Client: The target is dTDP-4-dehydrorhamnose 3,5-epimerase from Cytophagales, and the site is a patch made mostly of loops, with some helix. The binder is an antibody Fv.

Target sequence: MKKLDSFPGGAFLFESHHFEDERGIFLKVFNTDNSFLNDYTVRQINYVTSVEKHTLRGLHYQRDTNAESKIFRVISGAAQVAFVDVRTDSPTYLQASTVVLDNPKRAVAIPRGFATGYLTLTAHTVMLYLADNDYNVGAEAGLLWNDPKLNINWQIKNPILSEKDKGWSIVSN

Starting design: VH: EVQLQESGAELMKPGASVKISCKATGYTLTEYYTEWIKQRPGHSLEWIGEIFLKFDDIYYNEKVKGKVTFTADASSNTAYMQLSSLTSEDSAVYYCARDKRTIDYWGQGTTLTVSS VL: DIELTQSPATLSVTPGDSVSLSCRASQSIYYNLHWYQQKSHESPRLLIKYTSSLESGIPSRFSGSGSGTDFTLSINSVETEDFGVYFCQQPETKPWTFGGGTKLDIK

Backbone model:
Amino acid sequence: MKKLDSFPGGAFLFESHHFEDERGIFLKVFNTDNSFLNDYTVRQINYVTSVEKHTLRGLHYQRDTNAESKIFRVISGAAQVAFVDVRTDSPTYLQASTVVLDNPKRAVAIPRGFATGYLTLTAHTVMLYLADNDYNVGAEAGLLWNDPKLNINWQIKNPILSEKDKGWSIVSN
Amino acid sequence: EVQLQESGAELMKPGASVKISCKATGYTLTEYYTEWIKQRPGHSLEWIGEIFLKFDDIYYNEKVKGKVTFTADASSNTAYMQLSSLTSEDSAVYYCARDKRTIDYWGQGTTLTVSS
Amino acid sequence: DIELTQSPATLSVTPGDSVSLSCRASQSIYYNLHWYQQKSHESPRLLIKYTSSLESGIPSRFSGSGSGTDFTLSINSVETEDFGVYFCQQPETKPWTFGGGTKLDIK
């Protein structure tokens, strides 16, 4: 595994171990025997499909002890992933970053205490993501995807969202 | 410096067609929406539609169905709007504008006058 | 289509006055409302995006508030350069729509 890029607050893009031959590709989606994922305890693996291009999911996080670190990988299609540091005592608090995932060999790892989401760039995009904590509906929280204070540089101005994701509050001054 | 330069004022007869150009400088046209907006004297701003070449997205206001065609040329960094079958109701100022999250830069406007 | 109703249609003030302009949406647009200024013989200019975020280069005397269906543009201590027409605009649901405008005139 090889780090390709780093982002404010400790998120990073990496390329997974893979082999290609005339039959196709073999890809190690997750393993612990090889450095920076060895302490990652997988609690969830989620397979998410989006029928329409320009579908946006997020921004989501879980509060306090239910916080989760996530690893996002696009299995098919392409997505712009966004992540925002919501740790109130962090020097990178409310800083947002984005990365495009359009190659299943690459993934982005996002620390605990970030709100996360993604915008699909193709129809029938398949996102696979890992989380290191269990889902807890009582700890669920979110940020508004287009909150002007976050200043997220989404590639599309009017994506398809759920009513829940349209309804998150803007960040208070 | 971001700028949108529209083609000059047009005086047209009913039933004719006109093509308005919008040349972008200071940014790459294919990375932004180009909005087209109509303003008749004494009326508010009226959204005509938009084009976004990156994803081959073109959207028209239903009210202008069949009247308007958007095109763009990435090599000249220029967007175009063609209006057909002109009537006096098409007399207005027409703006092109840049949009990614908000409409942040506007062309100077093209005045179209349709009279017999 | 989402209708945006602006009030008042005209507001006559003296420089130094503070004013509030109303924009109401026919259905919830959440925080998706922008404000533009248009001076005579000029193109519109973006003032405020997403209800309350001031565009770069716009004076701090401008502010915006609201959510859902009820929105307000406020100008603290109007200056002579502020006279013109103010439009609200929603990018929530196509077709994108503008309000009818509020004309800010000198008294």
């Amino acid at each position: 595994m090889k780090k390709l890029d780093s982002f404010p607050g400790g998120a990073f893009l990496f390329e997974s171990h893979h082999f290609e031959d005339e039959r196709g590709i073999f890809l190690k989606v997750f393993n612990t025997d090889n450095s920076f994922l060895n302490d990652y305890t997988v609690r969830q693996i989620n397979y998410v499909t989006s029928v329409e291009k320009h579908t946006l999911r997020g921004l989501h996080y879980q509060r306090d002890t239910n916080a989760e670190s996530k690893i996002f990988r696009v299995i098919s299609g392409a997505a712009q992933v966004a992540f925002v540091d919501v740790r109130t005592d962090s020097p990178t608090y409310l800083q947002a970053s984005t990365v495009v995932l359009d190659n299943p060999k690459r993934a982005v790892a996002i620390p605990r205490g970030f709100a996360t989401g993604y915008l699909t760039l193709t129809a029938h995009t398949v996102m696979l993501y890992l989380a290191d904590n269990d889902y807890n509906v009582g700890a669920e929280a979110g940020l508004l995807w287009n909150d002007p204070k976050l200043n997220i540089n989404w590639q599309i101005k009017n994506p398809i969202l759920s009513e829940k994701d349209k309804g998150w509050s803007i960040v208070s001054n | 410096e971001v700028q949108l330069q529209e083609s000059g004022a047009e005086l047209m007869k009913p039933g004719a067609s006109v093509k308005i150009s919008c040349k972008a400088t200071g940014y790459t046209l294919t990375e932004y929406y180009t909005e087209w907006i109509k303003q008749r004297p004494g009326h508010s701003l009226e959204w005509i539609g938009e084009i976004f070449l990156k994803f081959d997205d073109i959207y028209y206001n239903e009210k202008v169905k069949g009247k308007v065609t958007f095109t763009a040329d990435a090599s000249s960094n220029t967007a175009y709007m063609q209006l057909s079958s002109l009537t006096s109701e098409d007399s207005a100022v027409y703006y092109c504008a840049r949009d990614k999250r908000t409409i942040d830069y506007w062309g100077q406007g093209t005045t179209l006058t349709v009279s017999s | 289509d989402i209708e945006l109703t602006q009030s008042p249609a005209t507001l006559s003030v003296t420089p130094g006055d503070s004013v509030s302009l109303s924009c109401r949406a026919s259905q919830s647009i959440y925080y998706n409302l922008h404000w533009y200024q248009q001076k005579s013989h000029e193109s519109p200019r973006l003032l405020i995006k997403y209800t309350s975020s001031l565009e770069s280069g716009i004076p701090s005397r401008f502010s915006g508030s609201g959510s859902g269906t009820d929105f307000t543009l406020s100008i603290n201590s109007v200056e002579t350069e502020d006279f013109g027409v103010y439009f609200c605009q929603q990018p929530e649901t196509k077709p994108w729509t503008f309000g009818g405008g509020t004309k800010l005139d000198i008294k």

Consultant: Every structure and every effect on binding here is computed, not measured. Numbering runs sequentially along each chain, without an antibody scheme. Each variant is built on and compared with the working design, meaning the best so far.

Client: What happens with VH Tyr33Phe and Lys100Arg? Tyr33 rests against target Lys157, while Lys100 only grazes that residue and target Asn153, Trp154 and Gln155.

Consultant: The pair is computed to be strongly unfavorable, and no reliable binding pose emerges. Both swaps are conservative, so the fit here may be exacting, but neither can be blamed alone.

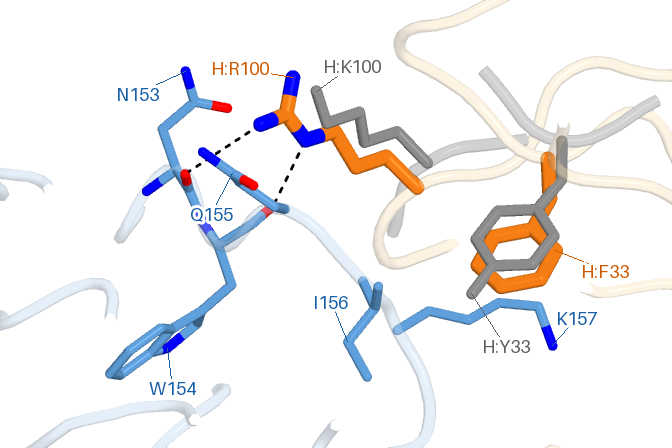
VH Tyr33Phe and Lys100Arg beside target Asn153 through Lys157, with old side chains gray, new ones orange and target residues blue. These views use one predicted model apiece and draw its polar contacts as dashes; the description keeps to bonds found in a majority of the models.

Client: And VL Asn32Lys with Lys49Leu? Asn32 hydrogen-bonds to target Asn146, and framework residue Lys49 brushes target Pro148.

Consultant: This variant comes out far behind in the prediction, with no dependable placement on the target. A long, charged lysine may not suit the small amide's spot, though the framework swap could matter too.

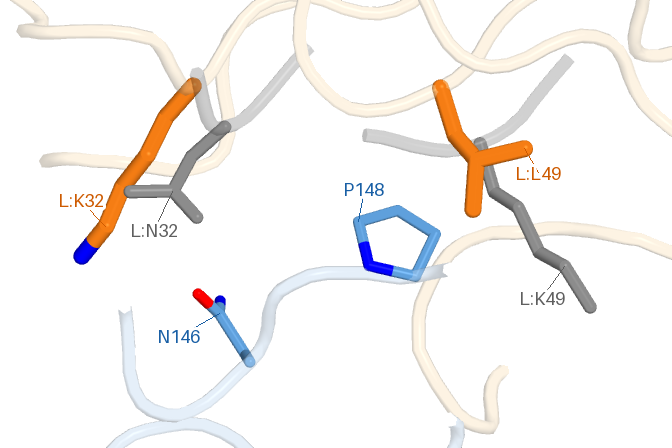
VL Asn32Lys and Lys49Leu near target Asn146 and Pro148.

Client: Take VH Arg101Gln with VL Ser53Ala. The arginine, in CDR-H3, hydrogen-bonds to target Asn151, and the serine, in CDR-L2, lies against target Pro148.

Consultant: Together they are predicted to stabilize the complex, and both enter the working design. Gln101 hydrogen-bonds to the backbone of target Trp154, while Ala53 stays against Pro148. A neutral amide may suit that exposed backbone better than arginine, but its contribution is not isolated.

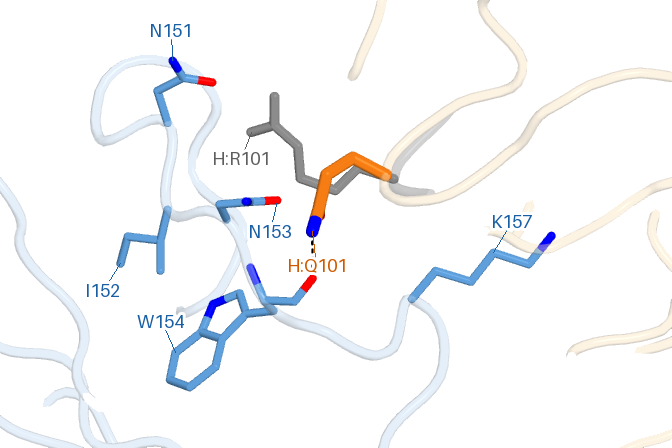
VH Arg101Gln with target Asn151 through Trp154 and Lys157.

Client: What about VH Leu29Ile plus VL Ala53Gly? Leu29, in CDR-H1, has no lasting target contact, and Ala53 sits on target Pro148.

Consultant: The variant comes out ahead in the prediction, so both swaps are kept. Ile29 also makes no lasting contact, and Gly53 hardly reaches Pro148. The contacts do not explain the gain.

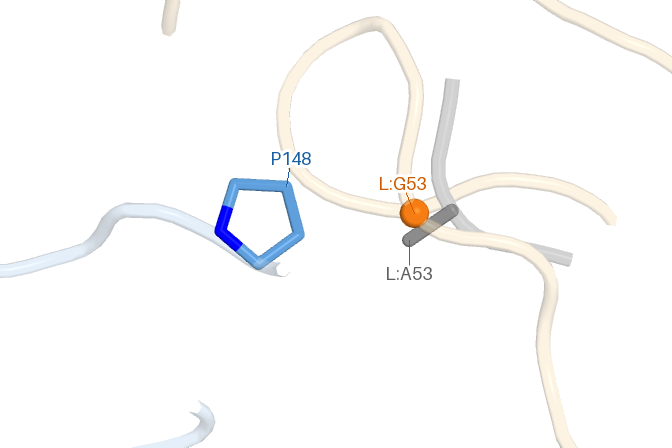
VL Ala53Gly beside target Pro148.

Client: In CDR-L1, how do VL Tyr30Gly and Tyr31Trp fare? Tyr30 hydrogen-bonds to target Glu163 and leans on Lys166, while Tyr31 covers target Leu144 and Ile170.

Consultant: They are computed to be unfavorable and are dropped. Trp31 keeps the same hydrophobic partners, but Gly30 has no steady hold on the target. Losing the tyrosine's grip on the helix is the likelier cause.

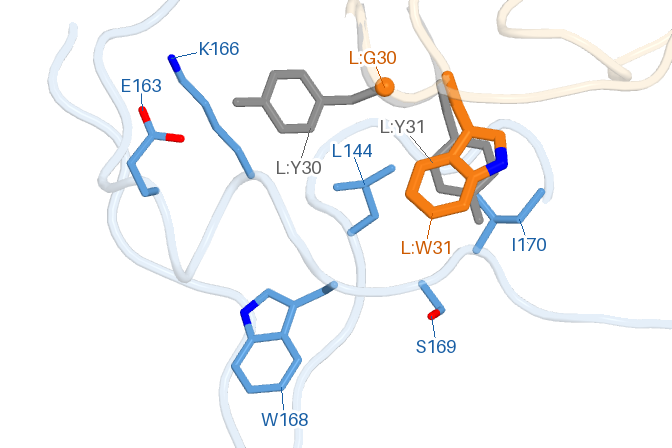
VL Tyr30Gly and Tyr31Trp among target Leu144, Glu163, Lys166 and Ile170.

Client: Consider VL Asn32Met and Tyr50Leu. Asn32 has its hydrogen bond to target Asn146, and Tyr50, in CDR-L2, lies across target Asn146 and Pro148.

Consultant: The combination is predicted to destabilize the complex, so the working design stands. Leu50 retains both partners, whereas Met32 only skims Asn146. Methionine cannot reproduce the amide's hydrogen bond, which may explain the loss, although the missing aromatic ring could contribute.

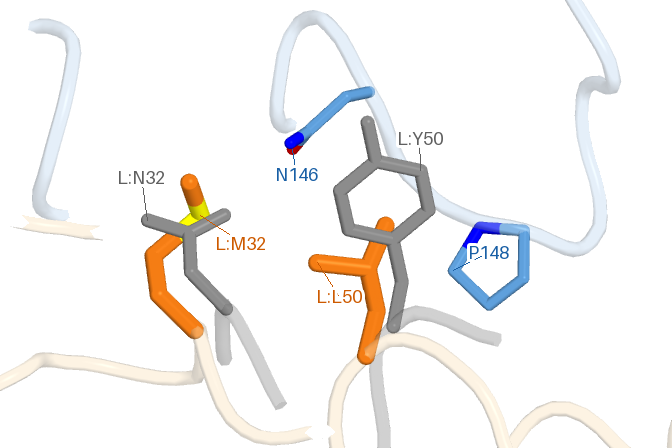
VL Asn32Met and Tyr50Leu facing target Asn146 and Pro148.

Client: What does VL Tyr31Asn do alone? It replaces the ring on target Leu144 and Ile170.

Consultant: It is computed to be favorable and is carried forward. Asn31 still touches Leu144 and adds a hydrogen bond to target Asn146. Elsewhere, VH Gln101 trades hydrogen bonds to the target backbone at Trp154 and Ile156 for one at Ile152. A polar partner for Asn146 seems more useful here than aromatic bulk.

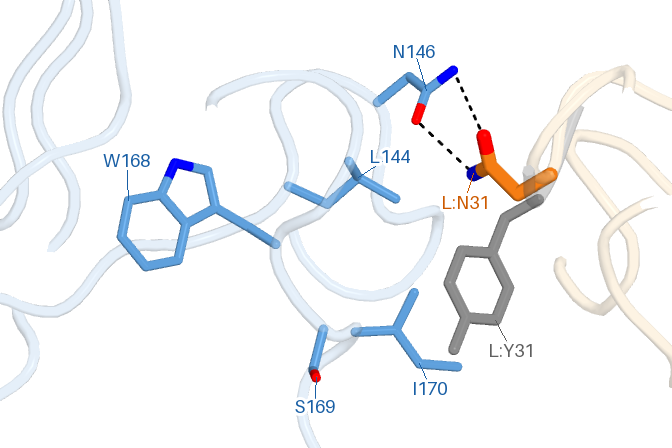
VL Tyr31Asn with target Leu144, Asn146 and Ile170.

Client: And VL Ile29Val with Pro95Thr? They sit in CDR-L1 and CDR-L3, and neither old residue consistently touches the target.

Consultant: The prediction puts this variant far behind, and it is set aside. The new residues make no steady contact either, yet hydrogen bonds vanish between VH Lys100 and target Lys157, VL Asn32 and target Asn146, and VL Glu92 and target Asn158. That suggests an indirect effect on loop shape.

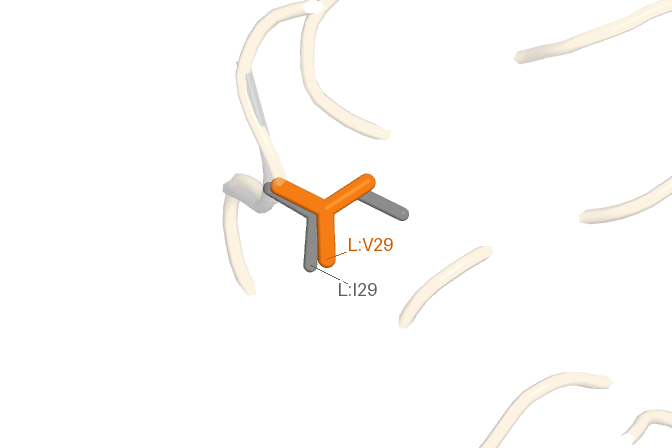
VL Ile29Val, with no target residue near enough to draw.

Client: How about VH Tyr33Ser and VL Trp96Gln? The tyrosine presses on target Ile156 and Lys157, the tryptophan on target Lys157 and Asn158.

Consultant: These swaps are predicted to destabilize the complex severely, leaving no trustworthy pose. Removing both rings at once probably strips too much packing from around Lys157.

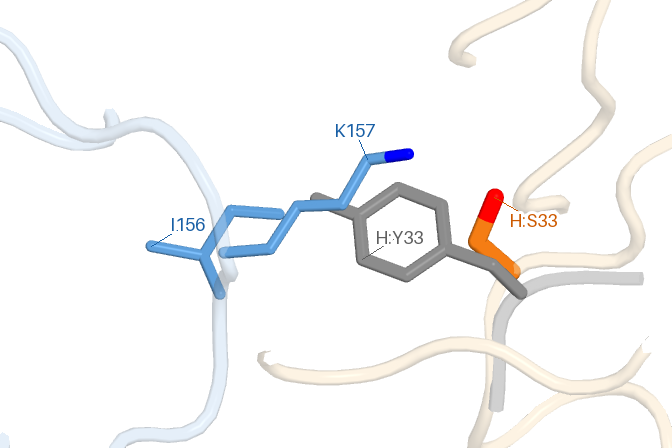
VH Tyr33Ser next to target Ile156 and Lys157.

Client: Suppose VL Pro95Thr is paired with VL Trp96Leu. Pro95 has no regular target contact, and Trp96 meets target Lys157 and Asn158.

Consultant: That pairing comes out ahead in the prediction and becomes the working design. Leu96 nestles against Lys157 alone, Thr95 makes no steady contact, and VL Glu92 loses its backbone hydrogen bond with Asn158. A smaller hydrophobic side chain apparently suffices, though the contacts do not explain the gain. Pro95Thr is tolerated here, so the earlier setback may reflect VL Ile29Val or that particular combination.

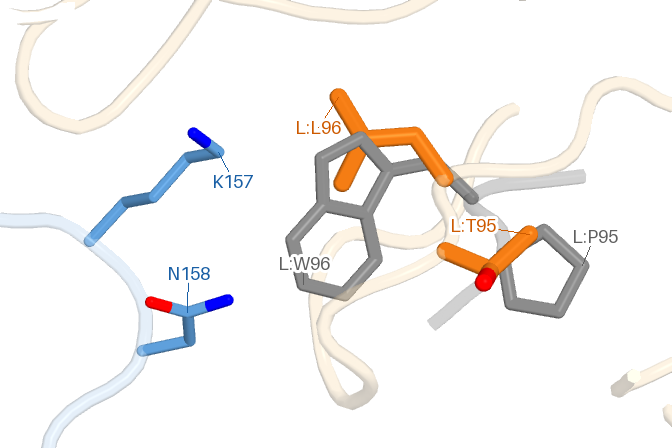
VL Pro95Thr and Trp96Leu near target Lys157 and Asn158.

Client: What of VH Lys100Phe? This CDR-H3 lysine now lies along target Gln155, and its backbone hydrogen-bonds to that of target Lys157.

Consultant: The swap is computed to be unfavorable, so lysine stays. Phe100 contacts target Asn153 and Gln155, but the backbone bond disappears, as does the bond from VL Asn32 to target Asn146. The rigid ring may push the loop out of register.

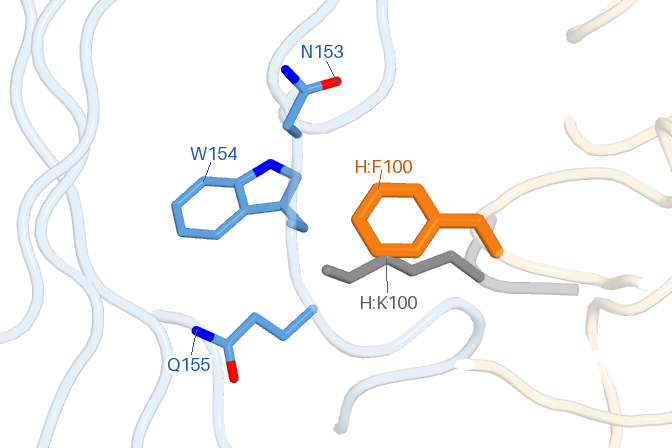
VH Lys100Phe beside target Asn153, Trp154 and Gln155.

Client: And VH Phe55Asp with VL Asn31Asp? Phe55, in CDR-H2, sits against target His54, Leu121 and Ile156 and has a backbone hydrogen bond with target Lys53. Asn31 hydrogen-bonds to target Asn146.

Consultant: This variant falls far behind in the prediction, and no convincing pose is found. Putting a charge on a largely hydrophobic patch is plausibly costly, and aspartate also lacks asparagine's hydrogen-bond donor. The effects cannot be separated.

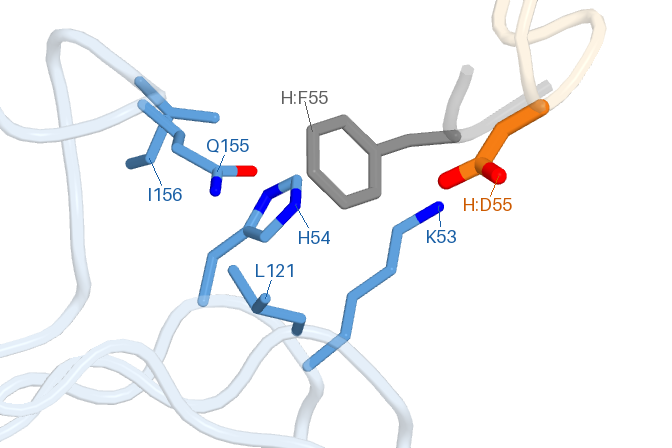
VH Phe55Asp, laid onto the earlier design's pose, with target Lys53, His54, Leu121 and Ile156.

Client: What about VH Asp57Asn, also in CDR-H2? The aspartate forms a salt bridge with target Lys53.

Consultant: It is predicted to destabilize the complex and is not kept. Asn57 still hydrogen-bonds to Lys53 and has nearly the same shape, so the negative charge is probably what matters.

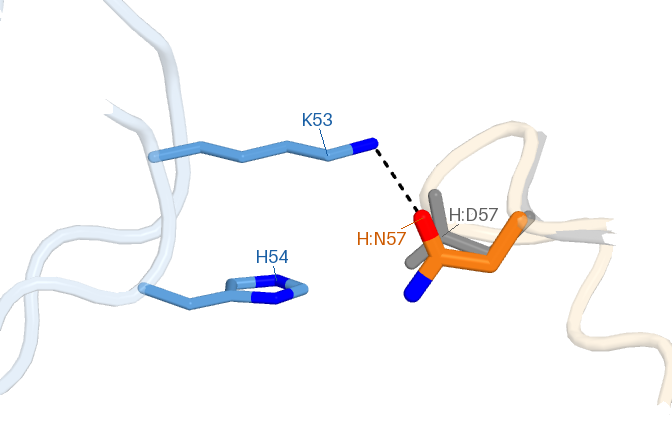
VH Asp57Asn near target Lys53 and His54.

Client: How do VH Phe52Lys and Lys100Gln do? Phe52, in CDR-H2, lightly touches target Gln155 and Ile156. Lys100 has its contact with Gln155 and its backbone bond to target Lys157.

Consultant: The pair is computed to be unfavorable. Gln100 preserves the lysine's contacts, Lys52 hydrogen-bonds to the Gln155 backbone, and VH Phe55 gains contact with Gln155. However, VH Tyr33 no longer rests on Lys157, which may outweigh those additions.

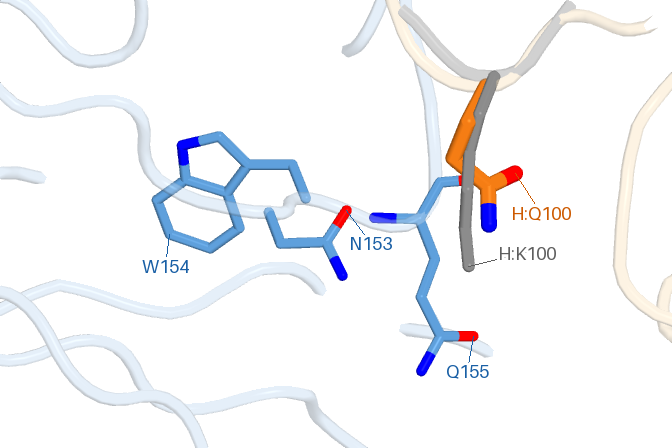
VH Lys100Gln alongside target Asn153, Trp154 and Gln155.

Client: Which design is best overall?

Consultant: It is the working design carrying VH Leu29Ile and Arg101Gln with VL Tyr31Asn, Ser53Gly, Pro95Thr and Trp96Leu. It comes out far ahead of the start in the prediction, with a confidently modelled interface.

Final design: VH: EVQLQESGAELMKPGASVKISCKATGYTITEYYTEWIKQRPGHSLEWIGEIFLKFDDIYYNEKVKGKVTFTADASSNTAYMQLSSLTSEDSAVYYCARDKQTIDYWGQGTTLTVSS VL: DIELTQSPATLSVTPGDSVSLSCRASQSIYNNLHWYQQKSHESPRLLIKYTSGLESGIPSRFSGSGSGTDFTLSINSVETEDFGVYFCQQPETKTLTFGGGTKLDIK

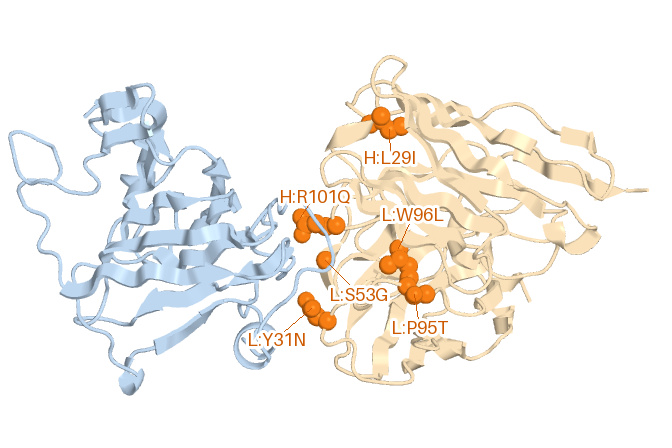
The whole final complex, with the target pale blue, the binder pale orange and side chains that differ from the start as orange spheres.

Client: So what does this target want from a binder?

Consultant: The predictions favor an interface centered on target Lys157. VH Glu35, Glu50 and Asp99 pair with its charge, VH Tyr33 and a hydrophobic residue at VL 96 flank it, and VH Lys100 bonds to its backbone. Nearby, they favor an aromatic ring at VH 55 for target His54, Leu121 and Ile156, an acid at VH 57 for target Lys53, and glutamine at VH 101 for the target backbone.

On VL, they favor small amides at 31 and 32 for target Asn146, Tyr50 over target Pro148, and Tyr30 and Glu92 against the helix bearing target Glu163 and Lys166.

They disfavor neutralizing VH Asp57 or placing phenylalanine at VH 100. Less certainly, since these swaps come in pairs, they argue against a charge at VH 55, long side chains at VL 32, and replacing VH Tyr33, VH Phe52, VL Tyr30 or even VL Ile29, which has no steady target contact.